User: This antibody Fv is designed against an mRNA interferase from Curtobacterium sp. Leaf261.

Target: MVIRRGDVHWARLTQTDGLVKRRPVLVVQADRFNRSRIGSVLVVPLTSNTAAGEYPGNVFVPSSVSGLARDSVVTTPEVRSLQRHEVDERIAELPLSLVRDVDRGLRLVLGL

Starting design: VH: EVQLLESGGGLVQPGGSLRLSCAASGFPFEFMRMNWVRQAPGKGLEWVSSIDFDGDETYYADSVKGRFTISRDNSKNTLYLQMNSLRAEDTAVYYCAGEYSNGRLGVWGQGTTVTVSS VL: DIQMTQSPSSLSASVGDRVTITCRSSQRIEGEVNWYQQKPGKAPKLLIFVTTVLASGVPSRFRGSGSETDFTLTISGLQPEDSATYYCQQGYSDVLTFGGGTKVEIK

The two are predicted to dock like this:
Amino acid sequence: MVIRRGDVHWARLTQTDGLVKRRPVLVVQADRFNRSRIGSVLVVPLTSNTAAGEYPGNVFVPSSVSGLARDSVVTTPEVRSLQRHEVDERIAELPLSLVRDVDRGLRLVLGL
Amino acid sequence: EVQLLESGGGLVQPGGSLRLSCAASGFPFEFMRMNWVRQAPGKGLEWVSSIDFDGDETYYADSVKGRFTISRDNSKNTLYLQMNSLRAEDTAVYYCAGEYSNGRLGVWGQGTTVTVSS
Amino acid sequence: DIQMTQSPSSLSASVGDRVTITCRSSQRIEGEVNWYQQKPGKAPKLLIFVTTVLASGVPSRFRGSGSETDFTLTISGLQPEDSATYYCQQGYSDVLTFGGGTKVEIK
């Protein structure tokens, strides 16, 4: 499976209650790392709680763009490291305009 | 209460300069991409310029490139527009606006009027 | 720069009517069209973003649609307070651009 920065994938995430749920995630790891033998992938989850789109650094993603059933928000503070085998099939590739919005949000929340 | 308040407008001769200010309160200005949008009398909206949250990236409409400079001071929650080499076609109401994702301008000030005439 | 061509430039309609405003982009913009309402003497107000999503507090009689280069704002059941000028705007490029505006008047 090819993992690329800017792609939305299904992934298996451990929730705060310890249950594992299948959630959509955006790959934010640089492609140089994605093409390497590293076993981990940095991702940001998408949430269907669209009110989160009002938070600075978060990015609203319409369902027509994500390929998901509902509108969603990339929650840039929630960067996660997953094992490569926890990342499942690709759903969509985000337009470059939205990837730029995510890049700005990551710079804001990470202090870069 | 979210508020953006523009100031610094006035009457100026062609070739002159003005600096506009936009004071922000009630929202996280230091985290927001900010914009200037203008409207000539009886005309539509024209985007002028934008600046990223830290000032690192700036963008300009072709009609103002080289003459206008957008800047911000996050310690003062203030956005600026330095306007040089002003022309009659720069006559407009100038709005500042806060940008969310997707290029949407969700917060607007009430505008300040710039008149460029002999 | 991405040009946004808006039509009509003005229209007149009665309370209760369905009105349609169109906006065409000079290139594909991935549905990143925002719509604004502006009343005389006031700043614009965001109505709809990314083609279809209602901004907070906007009545459901406002609807957005479209794809690729052709986008539409529809007001179903026009109300007196909807008398205003409406603008489309693309958010696809870092250089934003607006349509020319559509003035909606109540008969």

How does it sit on the target?

Model: Every structure and binding outcome here is computed, not measured. Numbering runs sequentially along each chain; binder residues carry VH or VL, and all others are the target's.

CDR-H3 lies along the stretch from Gly53 to Phe60, hydrogen bonding to its backbone. CDR-H1 and CDR-H2 cover Pro56, Arg107 and Leu108. The light chain rests against Phe60, Pro62 and the helix bearing Ser97, Arg100 and Arg104.

User: If VH D56I were made, would binding suffer?

Model: No, it is predicted to hold steady. Isoleucine gives up this CDR-H2 position's salt bridge to Arg107 and finds no lasting replacement, so that bridge seems dispensable. The starting design remains the running best.

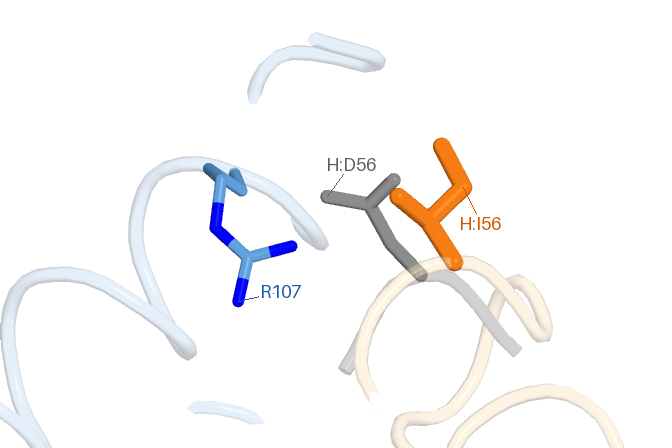
VH D56I beside target Arg107, with the old side chain gray, the new one orange and the target blue. Only one of the repeated predictions is pictured each time, with dashes for its possible hydrogen bonds; the description keeps to bonds found in a majority of the models.

User: Does VL D94W bind less well than the running best?

Model: Yes, far less well in the prediction. The CDR-L3 aspartate pairs with target Arg104, whereas the tryptophan variant cannot be placed reliably. Lost charge or added bulk could be responsible.

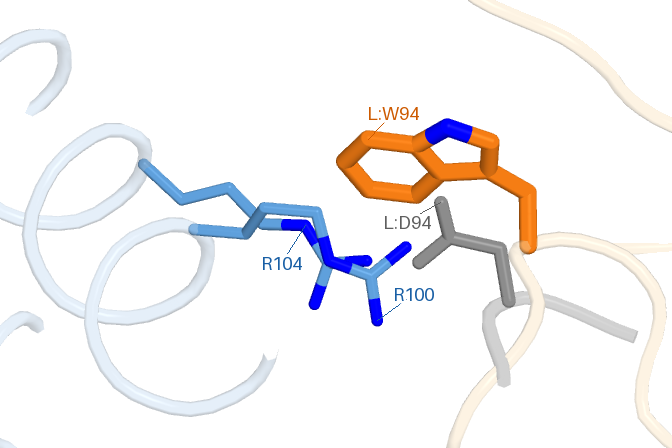
VL D94W with target Arg100 and Arg104.

User: Is binding better after VH S101A, or not?

Model: It is predicted to be much worse. In CDR-H3, serine lies against Val59 and hydrogen bonds to the Phe60 backbone, while alanine only grazes Asn58. The position appears to need a polar group.

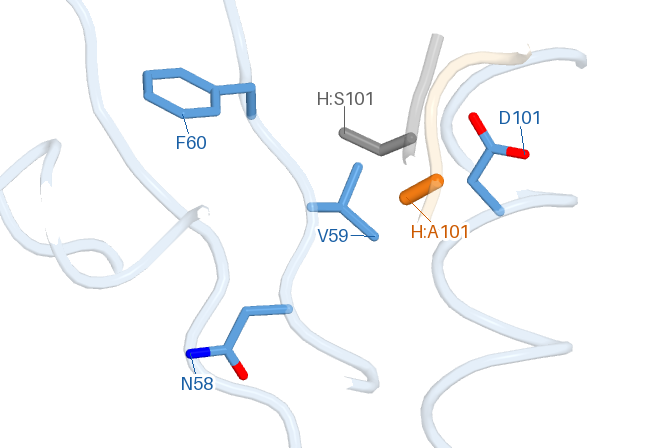
VH S101A with target Asn58, Val59, Phe60 and Asp101.

User: Would VL V50H hurt binding?

Model: No, modelled binding is about the same. Valine touches Phe60 and Pro62 from CDR-L2; histidine keeps only Pro62. VL Glu30 gains hydrogen bonds to Ser97 while VH Asn102 loses one to Phe60, perhaps an even trade. Valine stays.

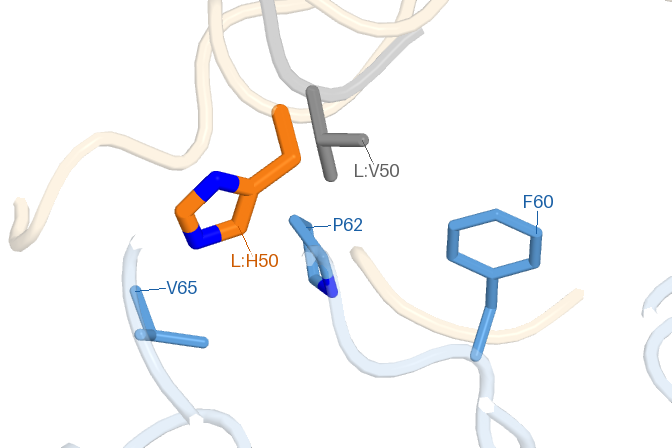
VL V50H with target Phe60, Pro62 and Val65.

User: Does VH D54I with VL E32Q bind less well?

Model: Yes, predicted binding is weaker. The VH swap removes a salt bridge to Arg107. In VL, glutamate hydrogen bonds to Ser97 and leans on Leu98, but glutamine merely brushes them. This round cannot separate the two losses.

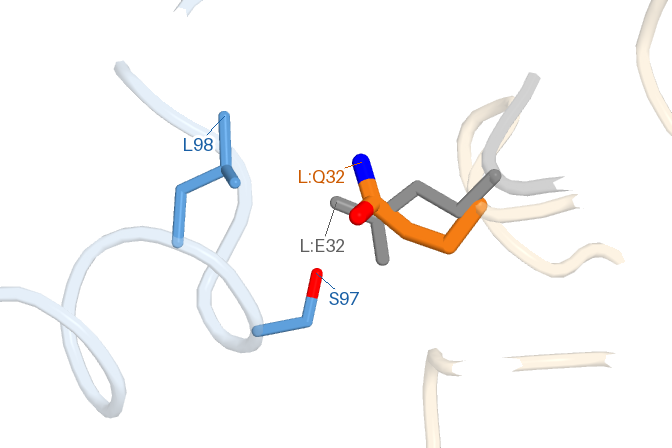
VL E32Q with target Ser97 and Leu98.

User: Is binding better after VL G31V and VL V53L, or not?

Model: Better, the prediction says, and both enter the running best. Valine reaches Val65 from CDR-L1, where glycine has no lasting contact. The longer leucine in CDR-L2 keeps Phe60 and adds Pro62 and Asp71. Broader nonpolar packing plausibly helps, though neither swap earns the credit alone. Elsewhere, VH Ser101 shifts its hydrogen bond to the Asn58 backbone, and VH Asp56 lets go of Arg107.

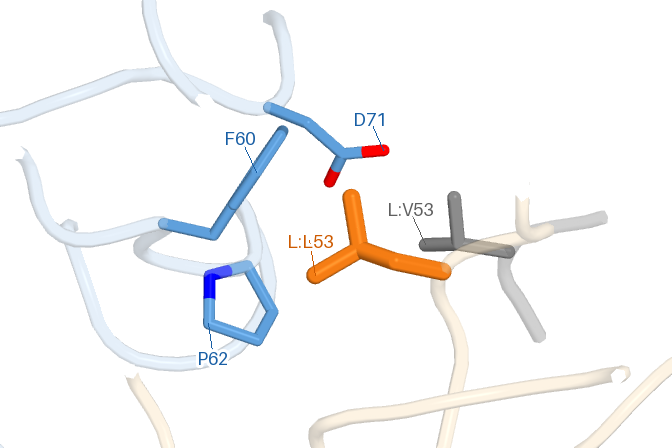
VL V53L with target Phe60, Pro62 and Asp71.

User: If VH S101N were made, would binding suffer?

Model: No, it is expected to improve, and the swap is carried forward. Serine bonds to the Asn58 backbone and touches Val59. Asparagine nestles against Asn58 and bonds to the backbone of Gly53, Tyr55, Gly57 and Asn58. Its amide both donates and accepts hydrogen bonds, which likely suits this loop. VH Arg104 also gains a salt bridge to Glu54.

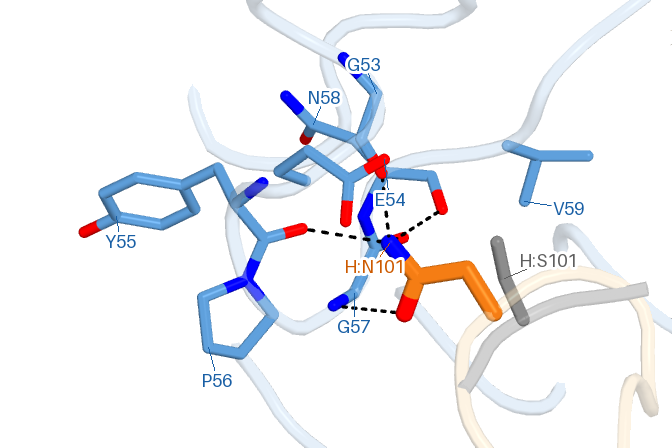
VH S101N with the target stretch from Gly53 to Val59.

User: Does VH N101D bind less well than the running best?

Model: Yes, predicted binding falls sharply. Aspartate abandons asparagine's network for Val59 and a bond to the Phe60 backbone. Though similar in shape, its charged side chain cannot donate hydrogen bonds, probably a poor match for backbone carbonyls.

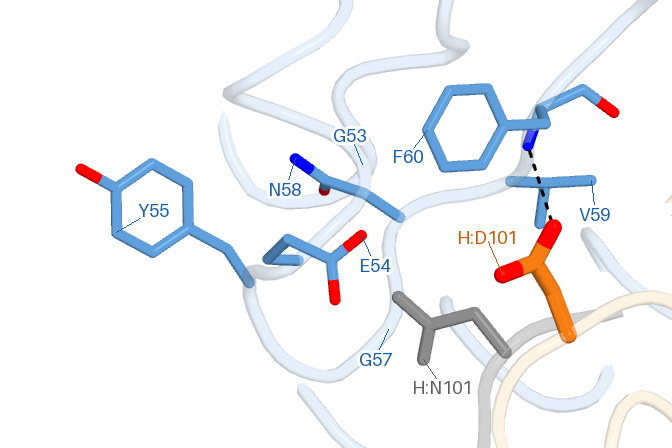
VH N101D with target Gly53, Tyr55, Gly57, Asn58, Val59 and Phe60.

User: Is binding better after VH D56N, or not?

Model: Not better; it is essentially unchanged in the model. Aspartate has no stable target partner in the running best, and asparagine finds none either. The swap is dropped.

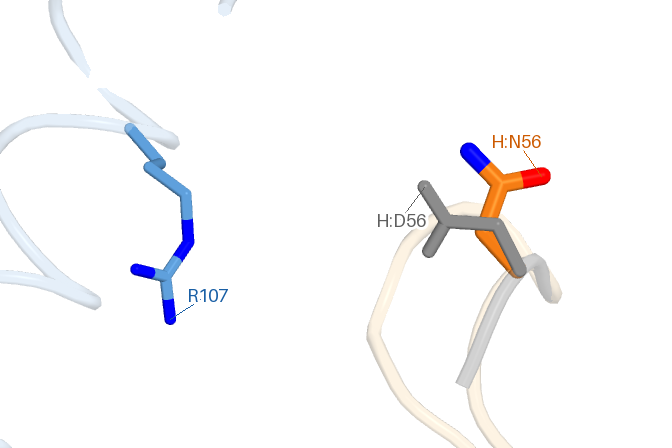
VH D56N with target Arg107.

User: Would binding suffer with VH R104L?

Model: Yes, severely, according to the prediction. Leucine trades this CDR-H3 arginine's salt bridge with Glu54 for contact with Phe60. VH Asn101 also loses its bonds to Gly53, Tyr55 and Gly57, suggesting that arginine helps hold its loop in position.

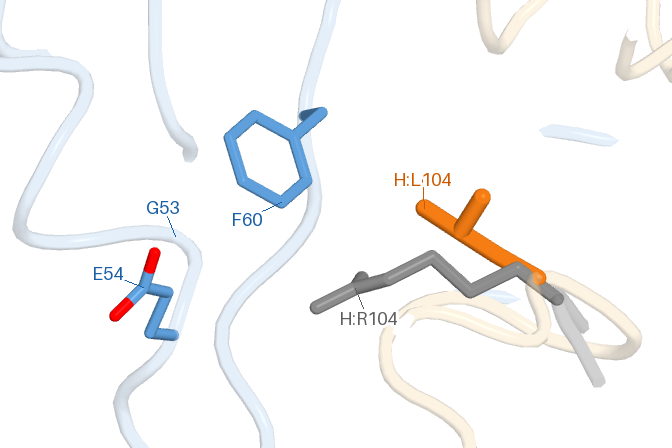
VH R104L with target Gly53, Glu54 and Phe60.

User: Does VL V31W with VL Y92D bind less well?

Model: Yes, computed binding is far weaker. Valine's contact with Val65 disappears, as do tyrosine's packing against Ser97 and its backbone bond to Arg100. Neither replacement settles against the target, and VL Glu30 and VL Glu32 lose their bonds to Ser97. Either swap could be the cause.

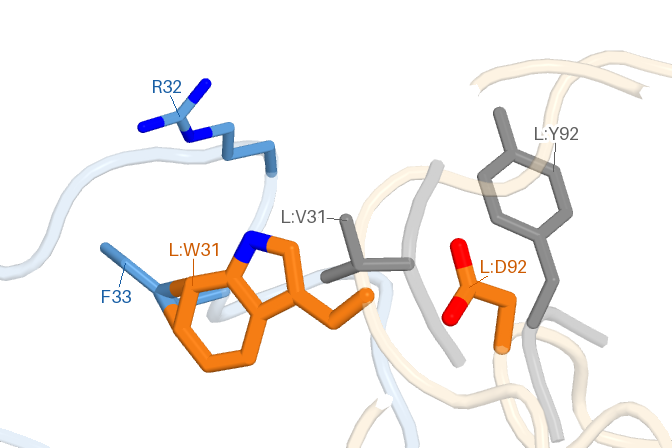
VL V31W and VL Y92D with target Arg32 and Phe33, the old binder overlaid on the new pose.

User: Is binding better after VH F31Y, or not?

Model: It is predicted to stay level. Both rings rest on Pro56 from CDR-H1, and tyrosine also reaches Leu108 without evident benefit. Phenylalanine stays.

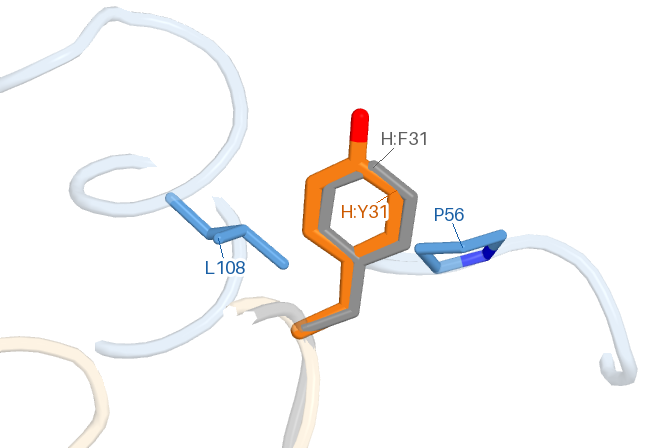
VH F31Y with target Pro56 and Leu108.

User: If VH N101L were made, would binding suffer?

Model: Yes, it is expected to weaken. Leucine touches Gly57, but its nonpolar side chain cannot reproduce asparagine's bonds to the target backbone, which likely explains the decline. The bridge from VH Arg104 to Glu54 goes too.

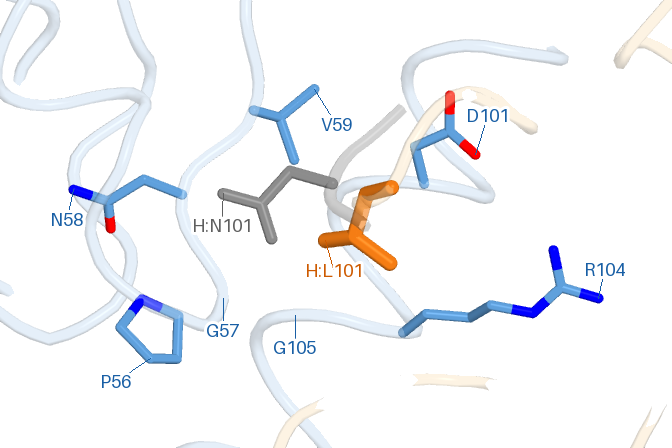
VH N101L with target Pro56, Gly57, Asn58 and Val59.

User: Does VH Y100L bind less well than the running best?

Model: No, it is predicted to bind better and becomes the running best. This CDR-H3 tyrosine has no persistent target contact by now, and leucine only skims Glu54, while VH Asn101 loses its bond to Gly57. The contacts do not explain the gain.

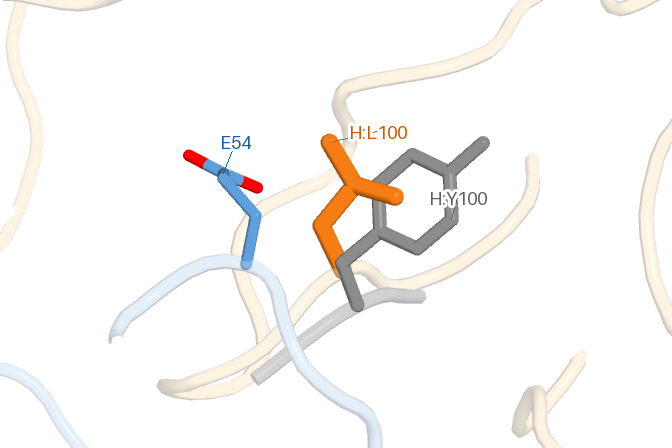
VH Y100L with target Glu54.

User: Is binding better after VH N102P, or not?

Model: It is far worse in the model, with no dependable placement on the target. Asparagine lies against Val59 and Phe60 and bonds to the Phe60 backbone. Proline cannot donate hydrogen bonds and restricts the chain, so it may distort CDR-H3.

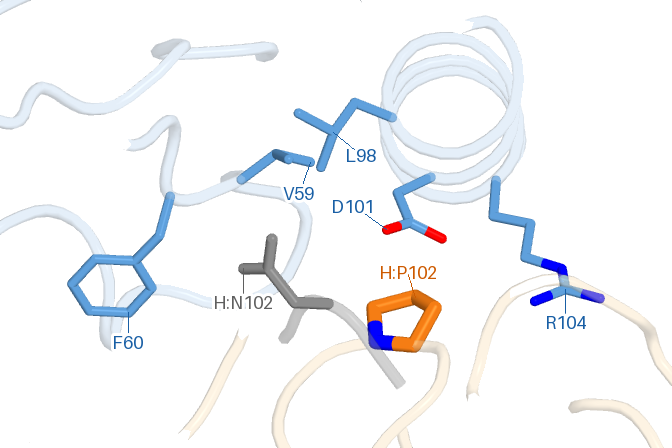
VH N102P overlaid on the earlier design's pose, with target Val59, Phe60, Leu98, Asp101 and Arg104.

User: Would VH F53Y together with VL V31G hurt binding?

Model: Yes, the predicted loss is large. Tyrosine keeps phenylalanine's contact with Leu108, but glycine gives up valine's packing, which is now against Leu98. VL Glu30 also loses its bonds to Ser97. That casts suspicion on the VL swap without isolating it.

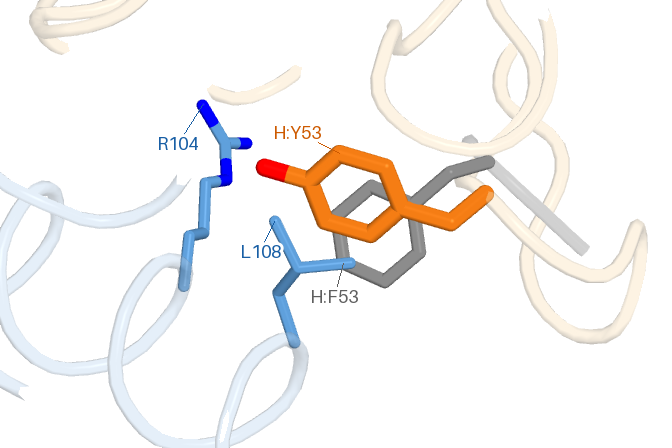
VH F53Y with target Arg104 and Leu108.

User: Does VL Y92F bind less well than the running best?

Model: No, about as well, as modelled. Phenylalanine preserves both the packing against Ser97 and the bond from its own backbone to Arg100, so the hydroxyl looks unnecessary. Tyrosine is retained.

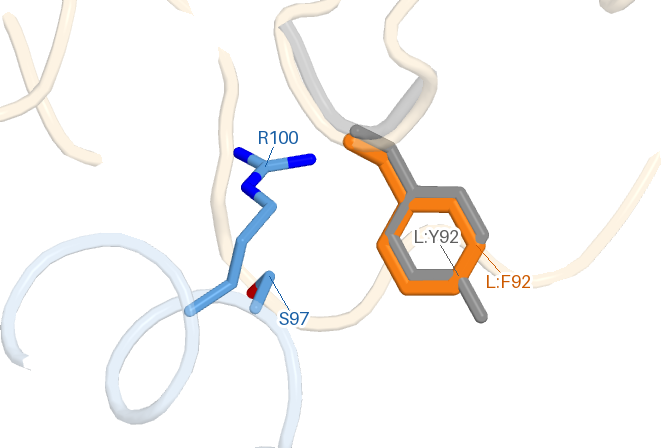
VL Y92F with target Ser97 and Arg100.

User: Is binding better after VH N102V, or not?

Model: It is predicted to be much worse. Valine leaves Val59 and Phe60 for target Asp101 and Arg104, forfeiting the bond to the Phe60 backbone. Neighbouring VH Asn101 loses its Tyr55 bond and Asn58 packing, so the two asparagines may work together.

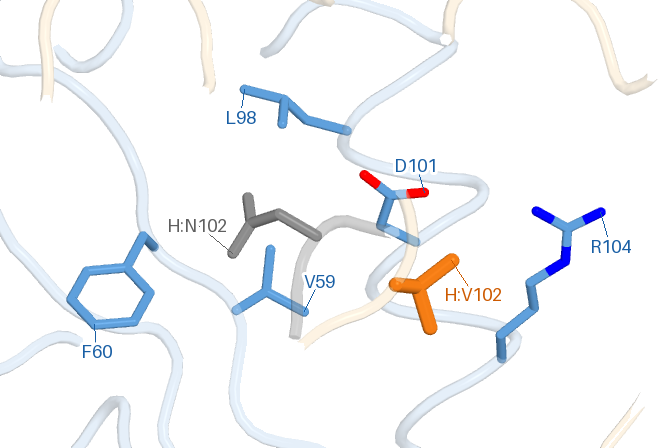
VH N102V with target Val59, Phe60, Leu98, Asp101 and Arg104.

User: Which design comes out best overall?

Model: The one carrying VH Y100L, VH S101N, VL G31V and VL V53L. It is predicted to bind far better than the start, and its interface is modelled with confidence.

Final design: VH: EVQLLESGGGLVQPGGSLRLSCAASGFPFEFMRMNWVRQAPGKGLEWVSSIDFDGDETYYADSVKGRFTISRDNSKNTLYLQMNSLRAEDTAVYYCAGELNNGRLGVWGQGTTVTVSS VL: DIQMTQSPSSLSASVGDRVTITCRSSQRIEVEVNWYQQKPGKAPKLLIFVTTLLASGVPSRFRGSGSETDFTLTISGLQPEDSATYYCQQGYSDVLTFGGGTKVEIK

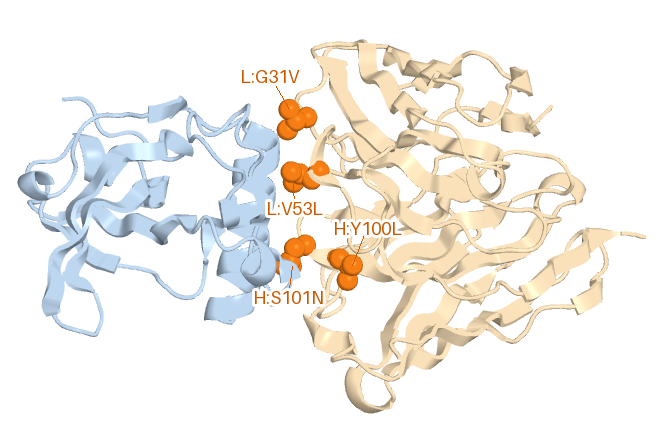
The whole final complex, target pale blue and binder pale orange, with side chains that differ from the start as orange spheres.

User: What does this target want from a binder?

Model: The predictions favor neutral, hydrogen-bonding side chains against the backbone from Gly53 to Phe60, supplied by VH Asn101 and VH Asn102, with positively charged VH Arg104 pairing with Glu54. They also prefer VH Leu100 to tyrosine, for unclear reasons.

On the light chain, they favor nonpolar VL Val31 and VL Leu53 as a pair, covering Leu98, Phe60 and Pro62. Either tyrosine or phenylalanine serves at VL position 92 beside Ser97, and acidic VL Asp94 complements target Arg104. VH position 56 tolerates isoleucine or asparagine, VH position 31 tyrosine, and VL position 50 histidine.

The predictions argue against alanine, leucine or aspartate at VH position 101, proline or valine at VH position 102, leucine at VH position 104 and tryptophan at VL position 94. They also disfavor VH D54I with VL E32Q, VL V31W with VL Y92D, and VH F53Y with VL V31G, though those swaps are judged only in pairs.